Side-chain changes in a minibinder against a DUF4440 protein

The binder covers a patch of the target made of strand residues, an adjacent helix and nearby loops. The target is a DUF4440 domain-containing protein from Enterobacterales, possibly a single domain of it, and the binder is a helical protein of 94 residues. Nothing here is measured: all structures and outcomes are computed.

Target sequence: MNRYFNEVLDAHVAIENWLGQGEGQLDALLARFDADFTLIALNGSKLDFPALRGFFQAHHAAKRGLRIAIEEMTLLAQWPGGAVVNYRERQTLPGQTATLRYSTVVFTQLDAQIQWRHLHETPLVG

Starting binder: NSEEERELVRAAAASIESQIAFFFWFNEGSSNGASSERDERFLRFVEEEAEEIRAEFVRNGASPRALALYDRAANRAISLAREQIERRRRAAQQ

Predicted structure:
Amino acid sequence: MNRYFNEVLDAHVAIENWLGQGEGQLDALLARFDADFTLIALNGSKLDFPALRGFFQAHHAAKRGLRIAIEEMTLLAQWPGGAVVNYRERQTLPGQTATLRYSTVVFTQLDAQIQWRHLHETPLVG
Amino acid sequence: NSEEERELVRAAAASIESQIAFFFWFNEGSSNGASSERDERFLRFVEEEAEEIRAEFVRNGASPRALALYDRAANRAISLAREQIERRRRAAQQ
């Protein structure tokens, strides 16, 4: 499997563990992201690395029973120092209808470590 | 230059506003009373981040005018967040 696809999967396992069970180490989760990371969130807010840190700090174990499934991973572009991956993310919580989003991530590579540089999320209605 | 400086402080304040907007959007529909503790932790984090950002601007020699612009925008955003947290707390008691 492509290294960038593996990182999409591994990062979401870490996020699921943190938000859902309060498991894992916050510093390890944050280390996956570039210090210049930016995100266009589902509501259209533009967030940066400090905002991401604050979000995870506030939501330790805040989504009990959360399950994240990654679907339809597609490599849109790749070059020696990075890649662009598109995927669909399905989130489920107990007793709730699943939510869906399409995401596009720009990855960069630092000393063989893949880092999240930019993420754009679009909610899927219906 | 002073225009670049003002643009940087406006961007920093806008980042605080966006962070707050996303927090409340993400937690919309959360109805349990335990969300009050989460809300207070979030507000405390934002206040601490706003102070750290301000301190960095001061260390970098930001002009009094730029600092005033930052303070007005950041303090307004934090005040509105505090009001929204209070509204949610009152609603949870009903």

Each variant is compared with the baseline, the best design up to that point.

The first variant changes binder tryptophan 25 to valine and arginine 41 to asparagine. Trp25 lies against target loop residues Leu42 and Asn43, while Arg41 only grazes target Gln57 and Ala58. Computed binding drops sharply, and the binder cannot be placed reliably. Valine probably covers too little of the loop, although the two changes are not separated.

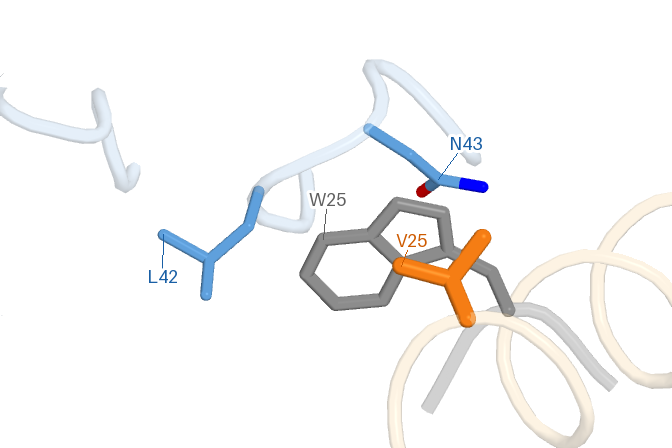
Tryptophan 25 to valine near target Leu42 and Asn43, with the old side chain gray, the new one orange and target residues blue. Throughout, dashed lines are the polar contacts of just the one model drawn; the discussion ignores those that don't recur across predictions.

Changing glutamine 19 to leucine alters a residue of the binder's first helix that rests on target Ala51. The predicted loss is large. No dependable binding mode emerges, and the original contact does not explain why.

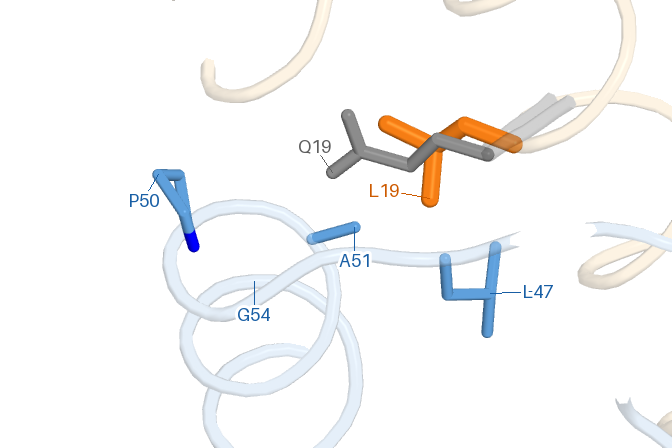
Glutamine 19 to leucine, with target Leu47, Pro50, Ala51 and Gly54.

The next variant changes binder phenylalanine 26 to leucine and phenylalanine 45 to methionine. Phe26 meets target Phe55, His59 and Lys63, and Phe45, on the second helix, covers target Gly54 and Gln57. Computed binding goes far down, leaving the binder's position uncertain. Reduced aromatic packing is a plausible cause, but neither change is tested alone.

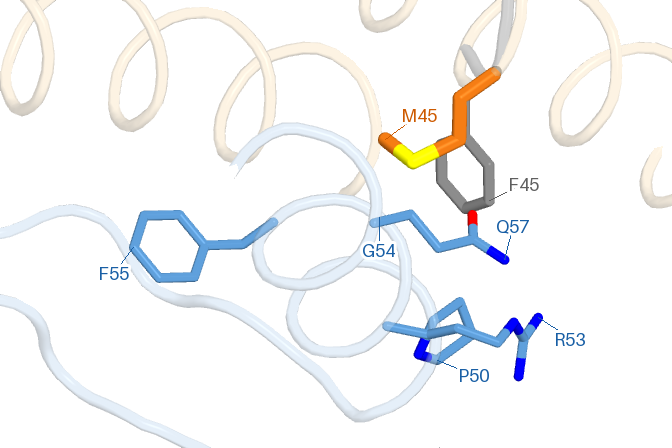
Phenylalanine 45 to methionine, overlaid on the baseline pose, near target Gly54 and Gln57.

Binder alanine 21, which brushes target Asn43 and Ser45, is changed to glycine. Computed binding holds level. Gly21 keeps a faint contact with Asn43, suggesting that the methyl group contributes little.

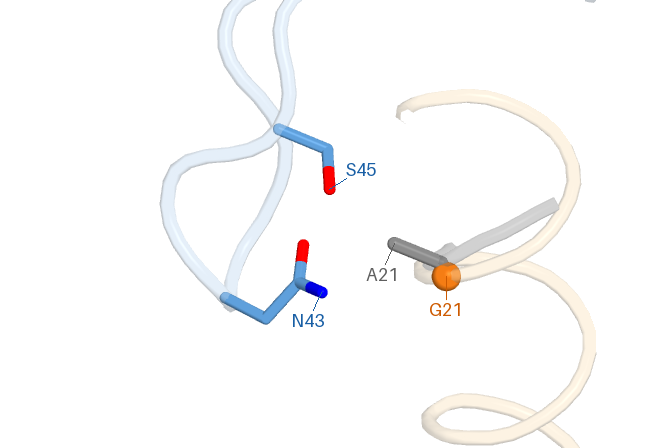
Alanine 21 to glycine, with target Asn43 and Ser45.

Binder glutamine 19 to glutamate is paired with arginine 38 to glutamine. The original residues touch target Ala51 and Ala58, respectively. There is no clear predicted gain or loss. Glu19 still rests on Ala51, and Gln38 hydrogen-bonds to target His59 and the Ala58 backbone. These bonds may make up for the arginine's packing.

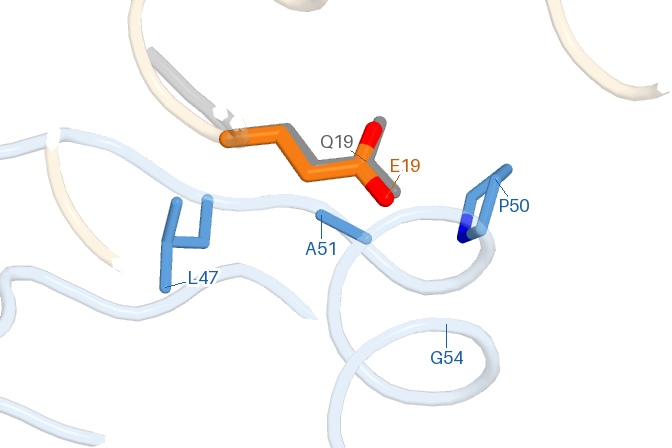
Glutamine 19 to glutamate, with target Leu47, Pro50, Ala51 and Gly54.

Binder phenylalanine 26 to valine replaces the ring that contacts target Phe55, His59 and Lys63. A large predicted loss follows, with no trustworthy placement of the binder. A short, branched side chain probably cannot span these residues, which also fits the result for the variant containing Leu26.

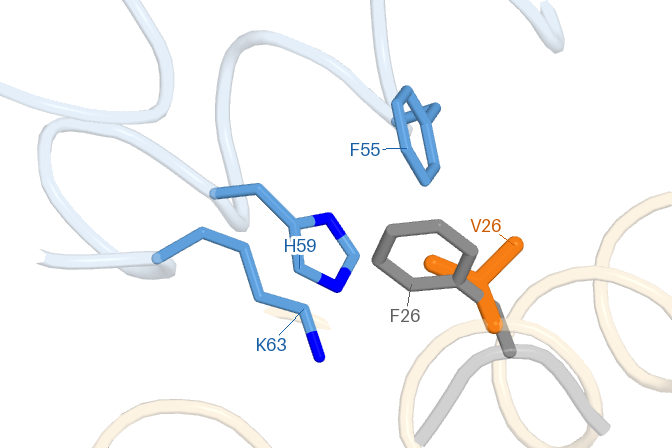
Phenylalanine 26 to valine, overlaid on the baseline pose, with target Phe55, His59 and Lys63.

Another variant changes serine 15 to threonine and phenylalanine 23 to leucine in the binder's first helix. Ser15 hydrogen-bonds to target Asp48, and Phe23 lies against target His59. Computed binding falls steeply, and the arrangement of the complex becomes unclear. Threonine's added methyl might disturb the hydrogen bond, or leucine might cover the histidine poorly.

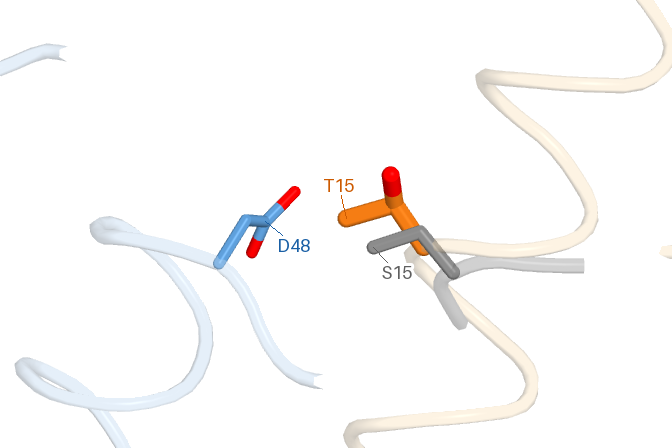
Serine 15 to threonine, overlaid on the baseline pose, with target Asp48.

Binder phenylalanine 26 to tryptophan is combined with isoleucine 78 to leucine. Phe26 sits against target Phe55, His59 and Lys63, whereas Ile78, on the third helix, has no lasting target contact. Computed binding is essentially unchanged. Trp26 reaches the same residues and Leu78 stays off the interface, while binder Asn27 stops packing against His59. The site appears to have room for the larger ring.

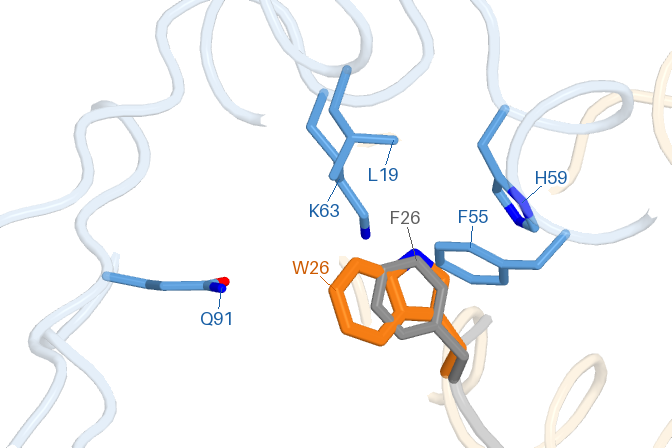
Phenylalanine 26 to tryptophan, with target Leu19, Phe55, His59, Lys63 and Gln91.

Binder alanine 21 to valine is then tried with phenylalanine 26 to tryptophan. Ala21 skims target Asn43 and Ser45, and Phe26 contacts target Phe55, His59 and Lys63. Computed binding goes up, and both changes enter the baseline. The new side chains keep the same partners, and binder Arg38 gains a hydrogen bond to the backbone of target Ala58. The pair may seat the binder better, but neither can be credited alone, since Trp26 gives no gain alongside Leu78 and Val21 is not tested separately.

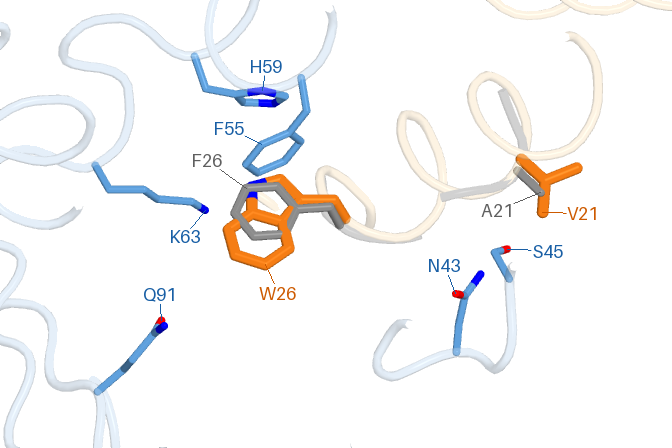
Alanine 21 to valine and phenylalanine 26 to tryptophan, with target Asn43, Ser45, Phe55, His59, Lys63 and Gln91.

Binder phenylalanine 45 to isoleucine replaces the ring lying over target Gly54 and Gln57. The result is a predicted gain, and Ile45 joins Val21 and Trp26 in the baseline. Ile45 contacts target Gln57 and Ala58, and binder Glu49 now reaches target Pro50. The more compact side chain may let the binder's second helix settle against the target helix.

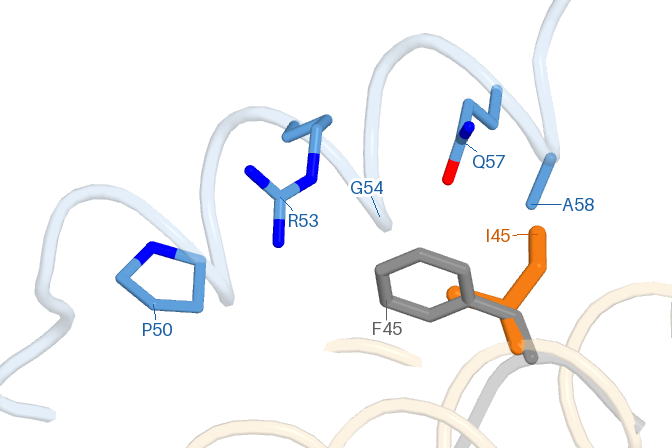
Phenylalanine 45 to isoleucine, with target Pro50, Arg53, Gly54, Gln57 and Ala58.

Isoleucine 53 to tyrosine changes a residue of the binder's second helix with no persistent target contact. Computed binding stays about where it was. Tyr53 hydrogen-bonds to target Asp48, but a bond at the interface edge may do little more than replace one with water.

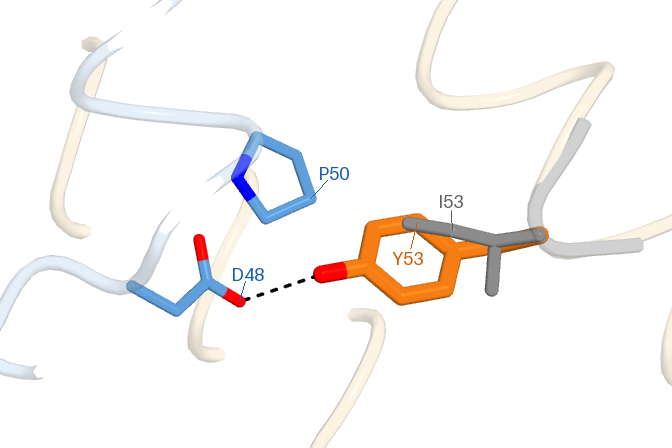
Isoleucine 53 to tyrosine, with target Asp48 and Pro50.

Binder phenylalanine 22, which sits against target Ala41, Leu47 and Phe55, is changed to leucine. Computed binding goes down markedly. Leu22 touches the same residues, but binder Arg38 loses its packing against target Ala58 and His59 and its backbone hydrogen bond. Leucine probably fills this hydrophobic site less fully, and may shift the binder.

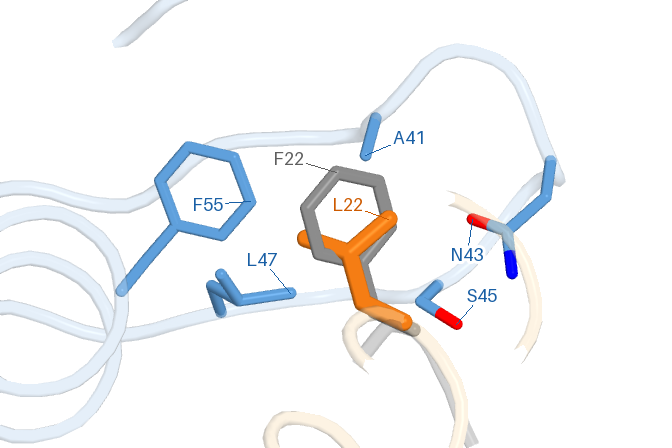
Phenylalanine 22 to leucine, with target Ala41, Leu47 and Phe55.

A related variant combines binder phenylalanine 22 to leucine with glutamine 84 to tyrosine. Phe22 contacts target Ala41, Leu47 and Phe55, while Gln84, on the third helix, makes no regular target contact. The predicted loss is again large. Leu22 keeps those partners, Tyr84 stays clear, and the same Arg38 contacts disappear. Leu22 is the likely cause, as it has this effect alone.

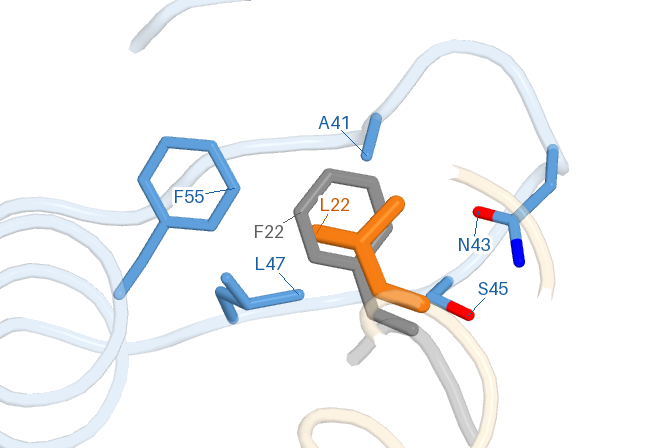
Phenylalanine 22 to leucine in the paired variant, with target Ala41, Leu47 and Phe55.

Binder arginine 38 to lysine replaces a side chain that hydrogen-bonds to the backbone of target Ala58 and lies along target Ala58, His59 and Ala62. Computed binding declines steeply. Lys38 only skims Ala58 and Ala62, and the hydrogen bond is gone. Since the earlier Gln38 variant makes that bond and holds level, hydrogen-bond geometry may matter more here than positive charge.

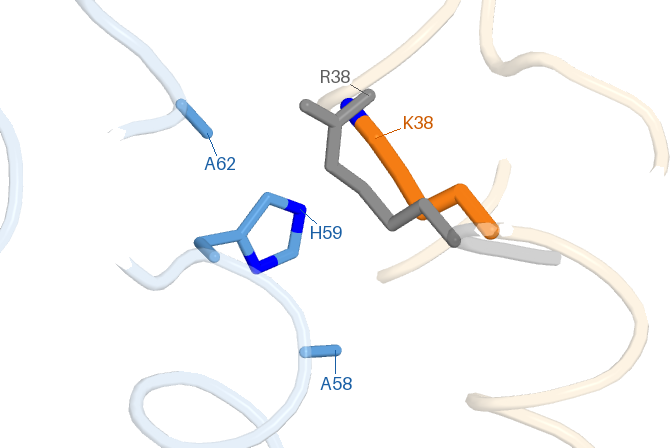
Arginine 38 to lysine, with target Ala58, His59 and Ala62.

Binder glutamate 49, resting on target Pro50, is changed to isoleucine. Computed binding shows little movement. Ile49 retains the contact, so the proline seems to accept either side chain's carbon atoms regardless of charge.

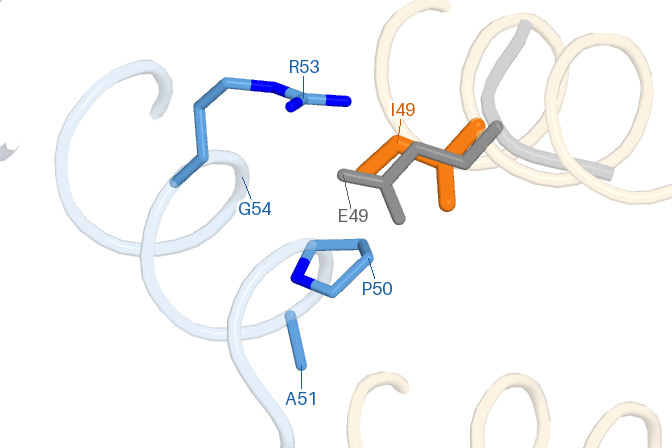
Glutamate 49 to isoleucine, with target Pro50, Ala51, Arg53 and Gly54.

Binder arginine 41 to alanine shortens a residue in light contact with target Gln57 and Ala58. The prediction is neutral. Ala41 makes no consistent contact, so the arginine appears dispensable. This points to the removal of Trp25 as the likelier cause of the first variant's predicted loss.

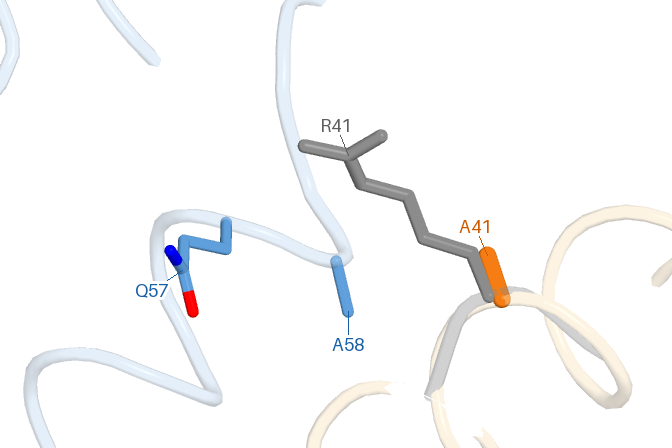
Arginine 41 to alanine, with target Gln57 and Ala58.

Binder glutamine 19 to leucine is paired with isoleucine 53 to tyrosine. Gln19 touches target Ala51, and Ile53 lacks a stable target contact. Computed binding remains comparable to the baseline. Leu19 contacts target Ala51, Gly54 and Phe55, and Tyr53 hydrogen-bonds to target Asp48 and meets Pro50. Binder Ser18 and Glu49 gain hydrogen bonds to the backbone of target Lys46 and Gly54, respectively, perhaps offsetting Arg38's lost contacts with target Ala58 and His59. Given its large predicted loss in the starting design, Leu19 seems to depend on its surroundings.

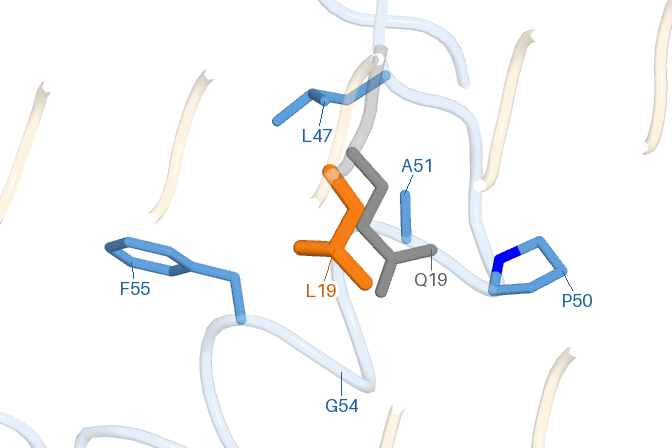
Glutamine 19 to leucine, with target Leu47, Pro50, Ala51, Gly54 and Phe55.

The best design overall carries alanine 21 to valine, phenylalanine 26 to tryptophan and phenylalanine 45 to isoleucine. Its computed binding is far above that of the start, and its interface is predicted with confidence.

Final binder: NSEEERELVRAAAASIESQIVFFFWWNEGSSNGASSERDERFLRIVEEEAEEIRAEFVRNGASPRALALYDRAANRAISLAREQIERRRRAAQQ

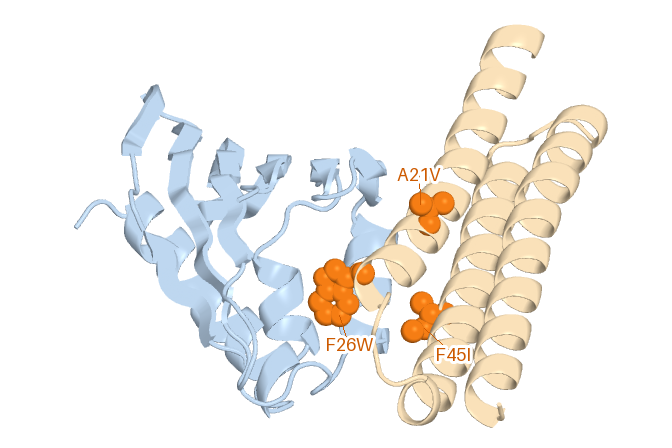
The final complex, with the target pale blue, the binder pale orange and the side chains that differ from the start as orange spheres.

Against this target, the predictions favor large aromatic side chains on the binder's first helix: Phe22 against target Ala41, Leu47 and Phe55; Trp26, together with Val21, against target Phe55, His59 and Lys63; and probably Trp25 against target Leu42 and Asn43. Binder Ser15 and Phe23 are best kept, although they are tested only together. On the second helix, the predictions favor compact, hydrophobic Ile45 against target Gln57 and Ala58, and a residue at position 38, such as arginine, that can hydrogen-bond to the target's Ala58 backbone. Binder positions 41, 49 and 53 accept their single changes without predicted benefit. The changes to avoid are smaller aliphatic residues at binder positions 22, 26 and probably 25, lysine at 38, and leucine at 19 in the starting design.